The target is the cell division protein BolA: MTSEEIEQLVQDSLDLAEVRVSLEGGHASVIAVSERFADMSRVKKQQLVYGPLKPMITSGELHAVSIKTYTPVEWQRQKKLGMLS

The starting design is a 92-residue minibinder: SFEELFEEFIFAPLHPFGVNPNIRERYYKVYLENLYELYEMVDEMDEEDLRKLEYMVKRAKRVVERVKNEEKKREFLEILNLIEEKIRRKLQ

The site on BolA combines a helical face (Arg42, Val43, Gln46, Gln47, Tyr50, Lys54, Ile57), strand residues (Glu24, His27, Ala64 to Ile67) and loop residues (Gly25, Gly26, Ser41, His63). The binder meets it with its first two helices. All structures and effects described here come from prediction, and real binding may differ. Substitutions always name binder residues, and the partners they contact are BolA's. Each trial is compared with the working design, the best found so far.

The first trial, Glu8Ala, removes a salt bridge between helix 1 and the target's Lys54. Predicted binding is essentially unchanged, so the starting design stays. Ala8 rests against Tyr50, while the binder's Glu4, already paired with Lys54, now also packs against it. The bridge from position 8 appears dispensable.

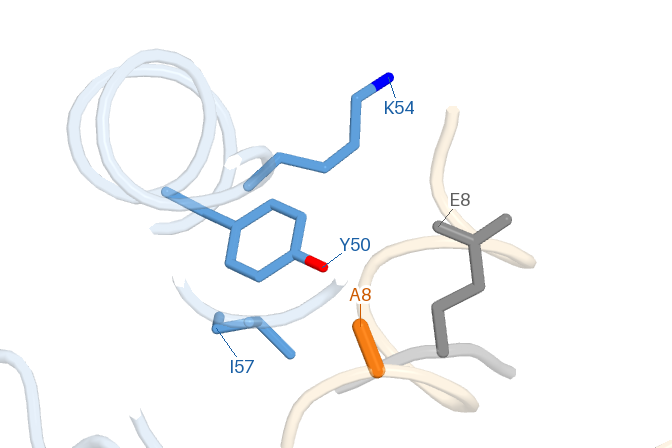
Glu8Ala near BolA's Tyr50, Lys54 and Ile57, with the old side chain gray, the new one orange and target residues blue. Here and below, any dashes link polar atoms that lie close in one sampled model; the text goes by what most predictions agree on, which may be fewer bonds.

Tyr27Ile replaces a helix 2 ring that lies against BolA's Gly26, His27, His63 and Ala64 and hydrogen-bonds to the Gly26 backbone. This is predicted to diminish binding sharply. No reliable bound arrangement emerges, probably because isoleucine has neither the broad ring nor the hydroxyl.

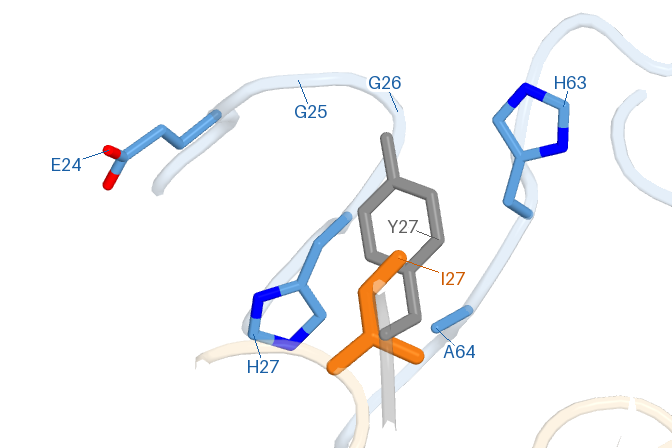
Tyr27Ile beside BolA's Gly26, His27, His63 and Ala64.

The next trial combines Phe9Leu, Val30Ser and Glu44Trp. Phe9 packs against Tyr50, Val65 and Ile67; Val30 against His27 and Ala64; and Glu44 against Ser41 and Arg42, with a hydrogen bond to the latter's backbone. A large loss of binding is predicted, and the binder's placement becomes uncertain. Lost nonpolar contact or added bulk could be responsible, but the effects cannot be separated.

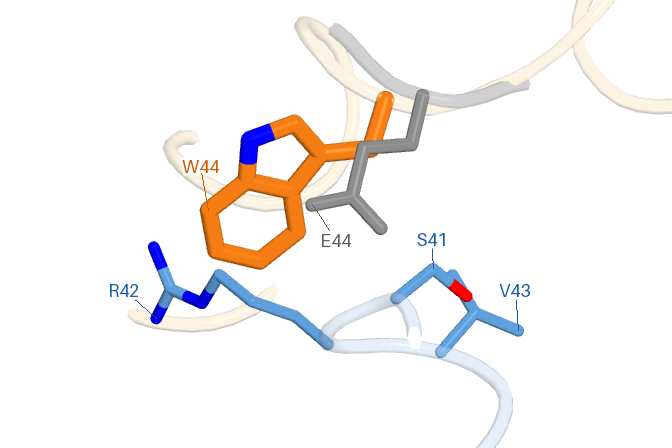
Glu44Trp, laid onto the earlier pose, near BolA's Ser41, Arg42 and Val43.

Lys29Pro changes a helix 2 residue with no steady target contact. Predicted binding holds level, and the substitution is not kept. Pro29 also stays clear of BolA. Proline usually strains a helix, so the result is no assurance that the fold would be as stable.

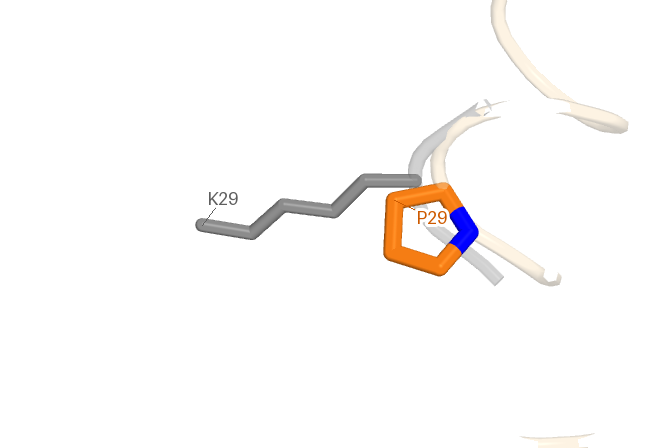
Lys29Pro, with no target residue close enough to draw.

Glu37Lys reverses the charge of a helix 2 residue that forms a salt bridge with Arg42. The model expects diminished binding. Lys37 only grazes Gln46 and Ile67, and the binder's Glu8 gains contact with Tyr50. Trading an attraction for a like charge near Arg42 is the likely cost in this setting.

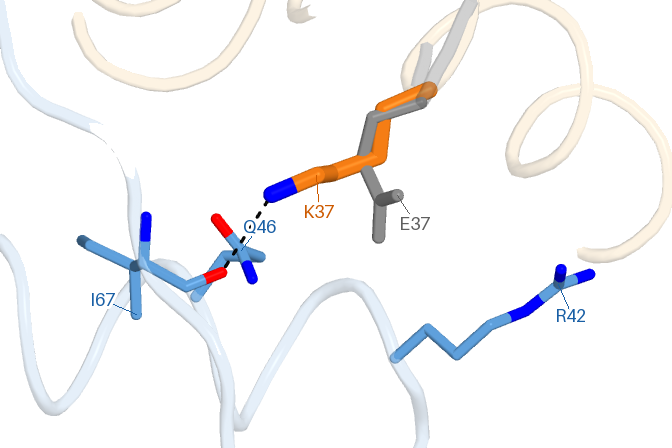
Glu37Lys among BolA's Arg42, Gln46 and Ile67.

Val30Trp enlarges the side chain that sits against the target's His27 and Ala64. Binding is predicted to fall steeply, and the model cannot place the binder with confidence. The helix probably runs too close to these strands to admit an indole ring.

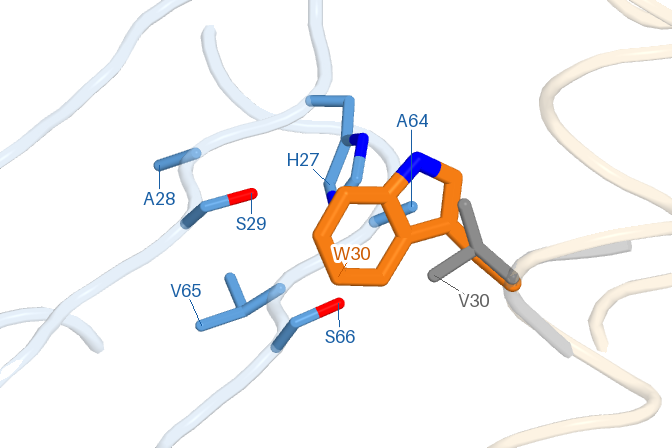
Val30Trp, laid onto the earlier pose, against BolA's His27, Ala64, Val65 and Ser66.

Phe9Ile exchanges the ring that contacts Tyr50, Val65 and Ile67 for a branched aliphatic group. It is predicted to diminish binding greatly. No dependable complex results. Isoleucine is shorter and branches next to the backbone, which suggests that reach and shape matter here beyond hydrophobicity.

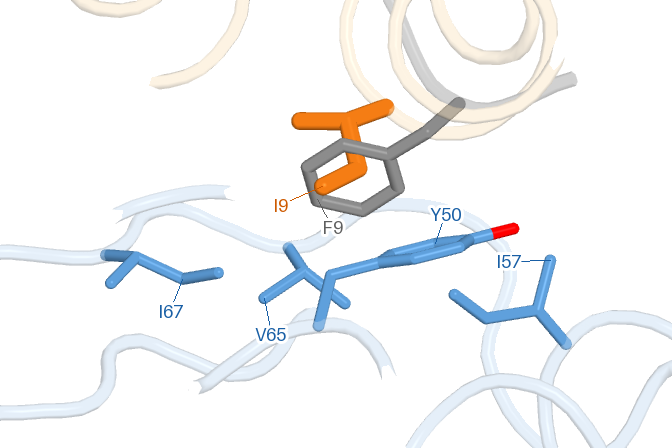
Phe9Ile facing BolA's Tyr50, Ile57, Val65 and Ile67.

Phe2Met alters a helix 1 residue that only brushes Gln47. The prediction is for weaker binding. Met2 packs against Val43, and the binder's Glu8 and Glu44 gain hydrogen bonds, but Ile23 and Tyr31 lose contacts with BolA's His63. The binder may shift, gaining at one end of the site at the expense of the other.

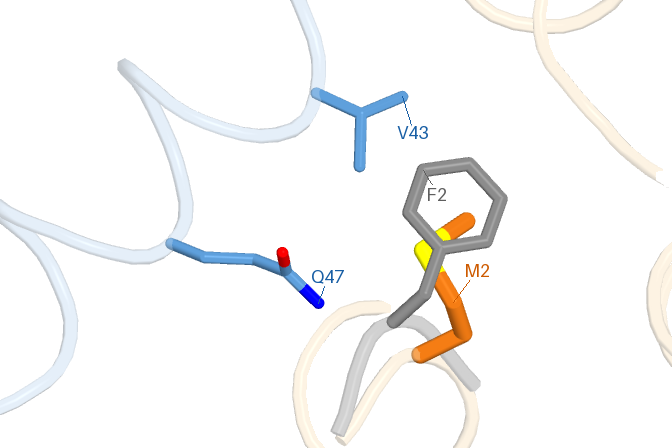
Phe2Met near BolA's Val43 and Gln47.

Leu5Val, Phe9Met and Glu37Lys are tried together. Leu5 lies against Gln46 and Gln47, Phe9 against Tyr50, Val65 and Ile67, and Glu37 pairs with Arg42. Predicted binding stays about the same, and the starting design remains the working design. Val5 contacts Gln47 and Tyr50, Met9 contacts Gln46 and Tyr50, and Lys37 hydrogen-bonds to the Ile67 backbone. The binder's Glu8 also draws against Tyr50 and Lys54. Since Glu37Lys alone was unfavorable, this rearrangement seems to compensate for it.

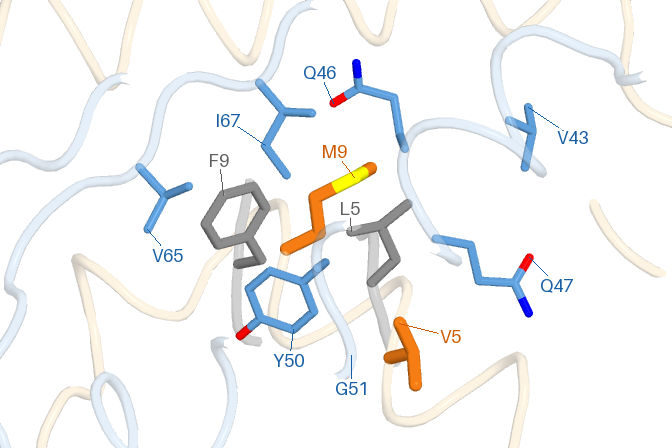
Phe9Met and Leu5Val near BolA's Gln46, Gln47 and Tyr50.

Glu8Tyr, Phe9Tyr and Ala12Tyr place tyrosines along helix 1. Beforehand, Glu8 pairs with Lys54, Phe9 contacts Tyr50, Val65 and Ile67, and Ala12 has no steady partner. The combination is predicted to boost binding and becomes the working design. Tyr8 packs against Tyr50, Tyr9 hydrogen-bonds to Gln46, and Tyr12 reaches Ile57; the binder's Glu44 adds a hydrogen bond to Ser41. Wider coverage of the helical face plausibly helps, though no single substitution can be credited.

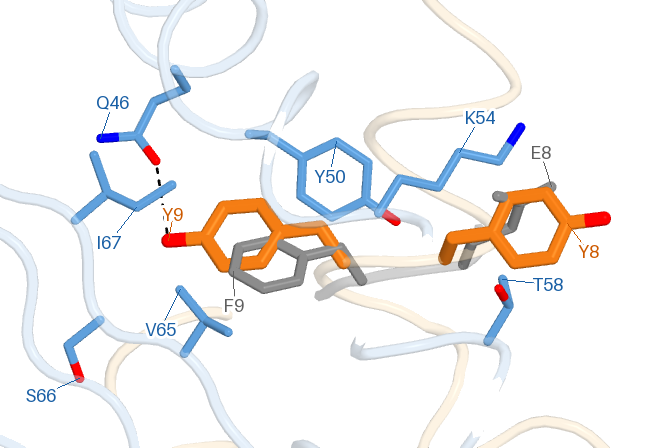
Glu8Tyr and Phe9Tyr near BolA's Gln46, Tyr50, Lys54 and Val65.

Tyr12His puts a smaller, more polar ring where tyrosine contacts Ile57. Predicted binding rises, and the substitution is carried forward. His12 hydrogen-bonds to the backbone of BolA's His63, although the binder's Tyr31 loses packing there. The ring nitrogen is apparently well placed to satisfy a backbone group in this loop.

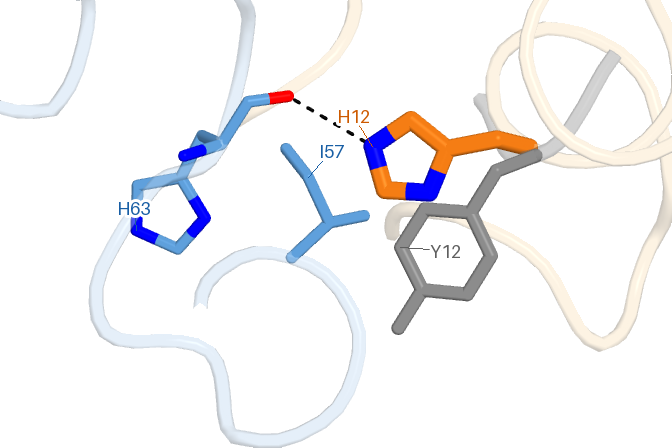
Tyr12His beside BolA's Ile57 and His63.

Tyr8Asp shortens a residue that, in the working design, now contacts Tyr50, Ile57 and Val65 and hydrogen-bonds to the Val65 backbone. This is predicted to diminish binding. Asp8 retains Tyr50 and forms a salt bridge with Lys54, but that evidently fails to replace the deeper contacts beyond its reach.

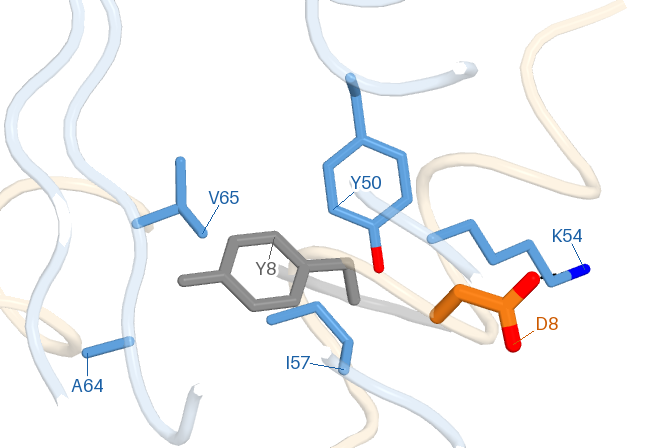
Tyr8Asp near BolA's Tyr50, Lys54, Ile57 and Val65.

Ser1His, Glu4Gln and Met41Ala come together. Ser1 hydrogen-bonds to Gln47 through its backbone, Glu4 contacts Tyr50 and pairs with Lys54, and Met41 packs against Arg42, Val43 and Gln46. Binding is expected to diminish. His1 keeps the backbone bond, Gln4 retains only Tyr50, and Ala41 scarcely reaches Arg42 and Val43. The binder's Glu7 takes over pairing with Lys54, but Tyr9 loses its bond to Gln46 and Glu37 its bridge to Arg42. Lost methionine packing is one plausible contributor.

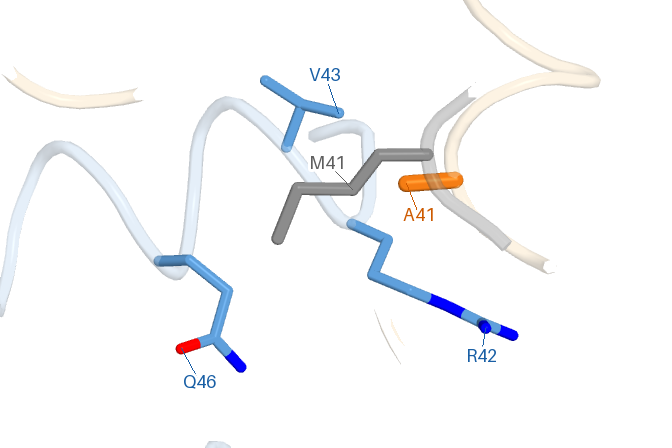
Met41Ala beside BolA's Arg42, Val43 and Gln46.

Tyr8Arg offers a long, positive side chain in place of the ring that spans Tyr50, Ile57 and Val65. The model expects little difference in binding, so tyrosine stays. Arg8 packs against Tyr50 and Ile67 and hydrogen-bonds to Gln46 and the Val65 backbone. The binder's His12 picks up Ile57, while Glu37 loses its salt bridge. Length and a hydrogen-bond donor seem able to stand in for the ring.

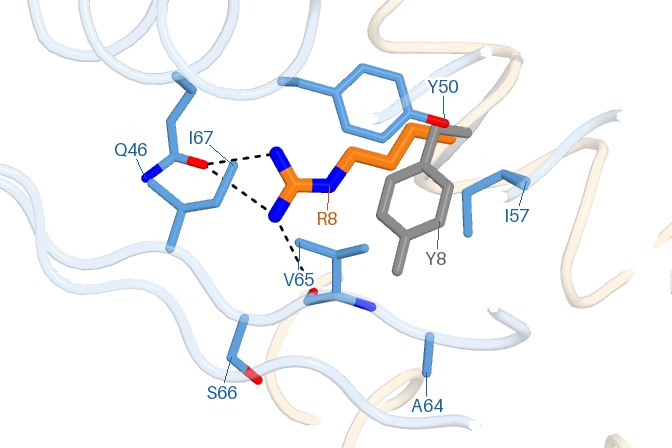
Tyr8Arg among BolA's Gln46, Tyr50, Val65 and Ile67.

Asp49Glu lengthens a helix 3 residue that has no steady target contact. It is predicted to boost binding and joins the working design. Glu49 merely skims Val43, too little to explain the gain. Elsewhere, the binder's Met45 gains Val43, His12 gains Ile57, and the backbone bond to Gln47 passes from Ser1 to Phe2, while Glu40 and Glu44 each give up contact. The effect may be indirect.

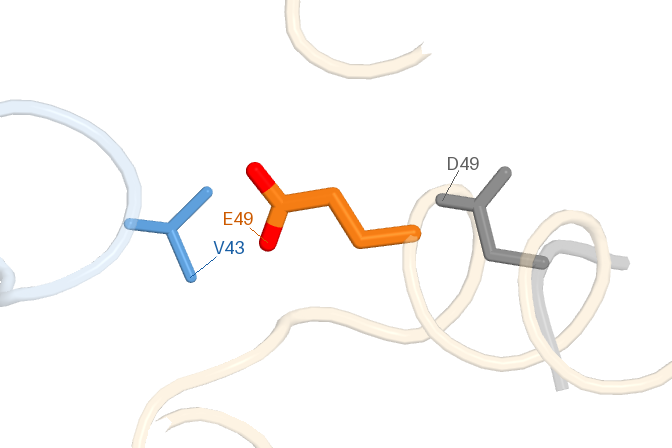
Asp49Glu near BolA's Val43.

Arg26Ile replaces a helix 2 residue that makes only glancing contact with Gly25. Predicted binding drops sharply, leaving no trustworthy model of the complex. So light a contact does not explain the loss; the arginine may support the binder's own structure beside Tyr27.

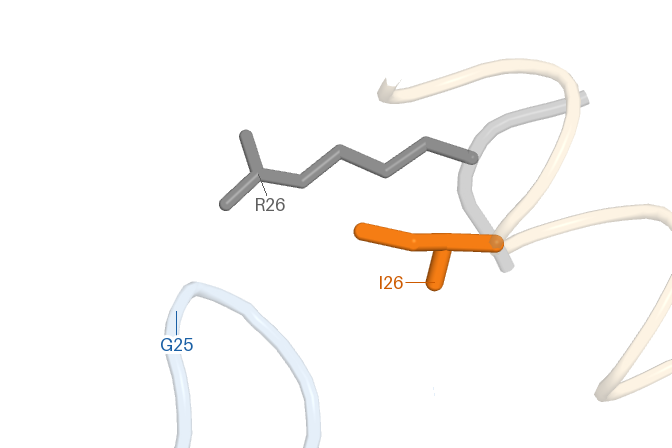
Arg26Ile, laid onto the earlier pose, near BolA's Gly25.

Tyr8Glu restores the original residue in place of the tyrosine that contacts Tyr50, Ile57 and Val65. This is predicted to diminish binding greatly. Glu8 hardly reaches Tyr50 and Lys54, and the binder's Phe2, Glu4 and Leu5 all lose contacts. Helix 1 appears to loosen, suggesting that the design now depends on position 8 as an anchor.

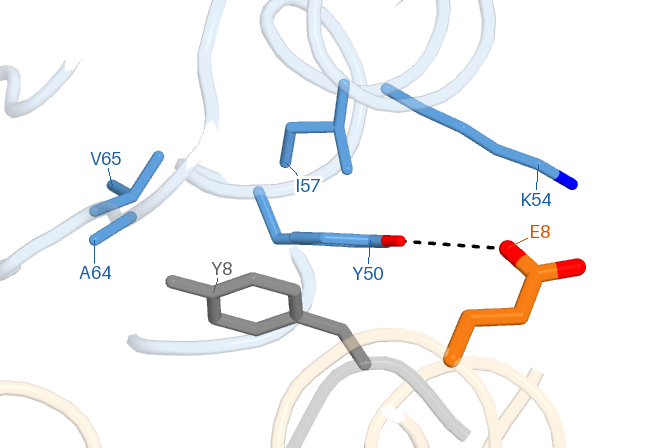
Tyr8Glu near BolA's Tyr50, Lys54, Ile57 and Val65.

The best design carries Glu8Tyr, Phe9Tyr, Ala12His and Asp49Glu. It has a confidently modelled interface and is predicted to bind far better than the start: SFEELFEYYIFHPLHPFGVNPNIRERYYKVYLENLYELYEMVDEMDEEELRKLEYMVKRAKRVVERVKNEEKKREFLEILNLIEEKIRRKLQ

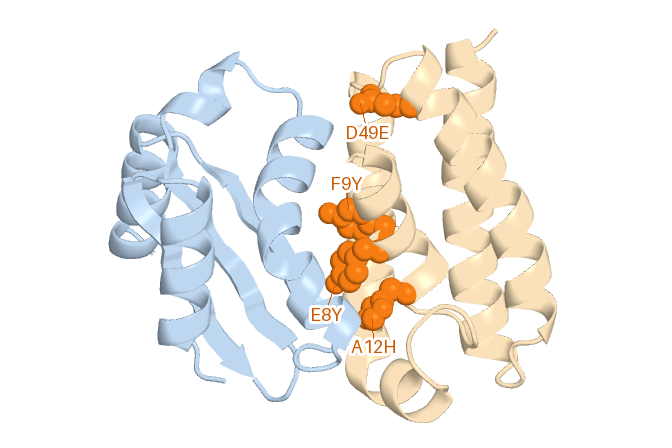
The final complex, with BolA pale blue, the binder pale orange and side chains that differ from the start as orange spheres.

On helix 1, the predictions favor a long hydrogen-bond donor at position 8, tyrosine or arginine, that covers BolA's Tyr50 and reaches the Val65 backbone. They favor histidine at 12, facing Ile57 and the His63 backbone. Position 9 accommodates phenylalanine and, alongside other substitutions, tyrosine or methionine. The binder's Leu5 and Glu4 complete this face, at Gln46 and Gln47 and at Lys54 respectively.

On helix 2, the predictions favor Tyr27 against the target's Gly26 loop and a compact valine at 30 against Ala64. The binder's Tyr31 and Asn34 supply hydrogen bonds to target backbone, though neither was varied. Near BolA's Arg42 and Val43, the best design keeps an acidic Glu37 and a nonpolar Met41, with glutamate preferred to aspartate at 49.

The predictions argue against acidic residues in place of Tyr8, isoleucine at 9 or 27, tryptophan at 30 and a lone charge reversal at 37. They also favor keeping the binder's Phe2 and Arg26, which matter more than their sparse contacts suggest.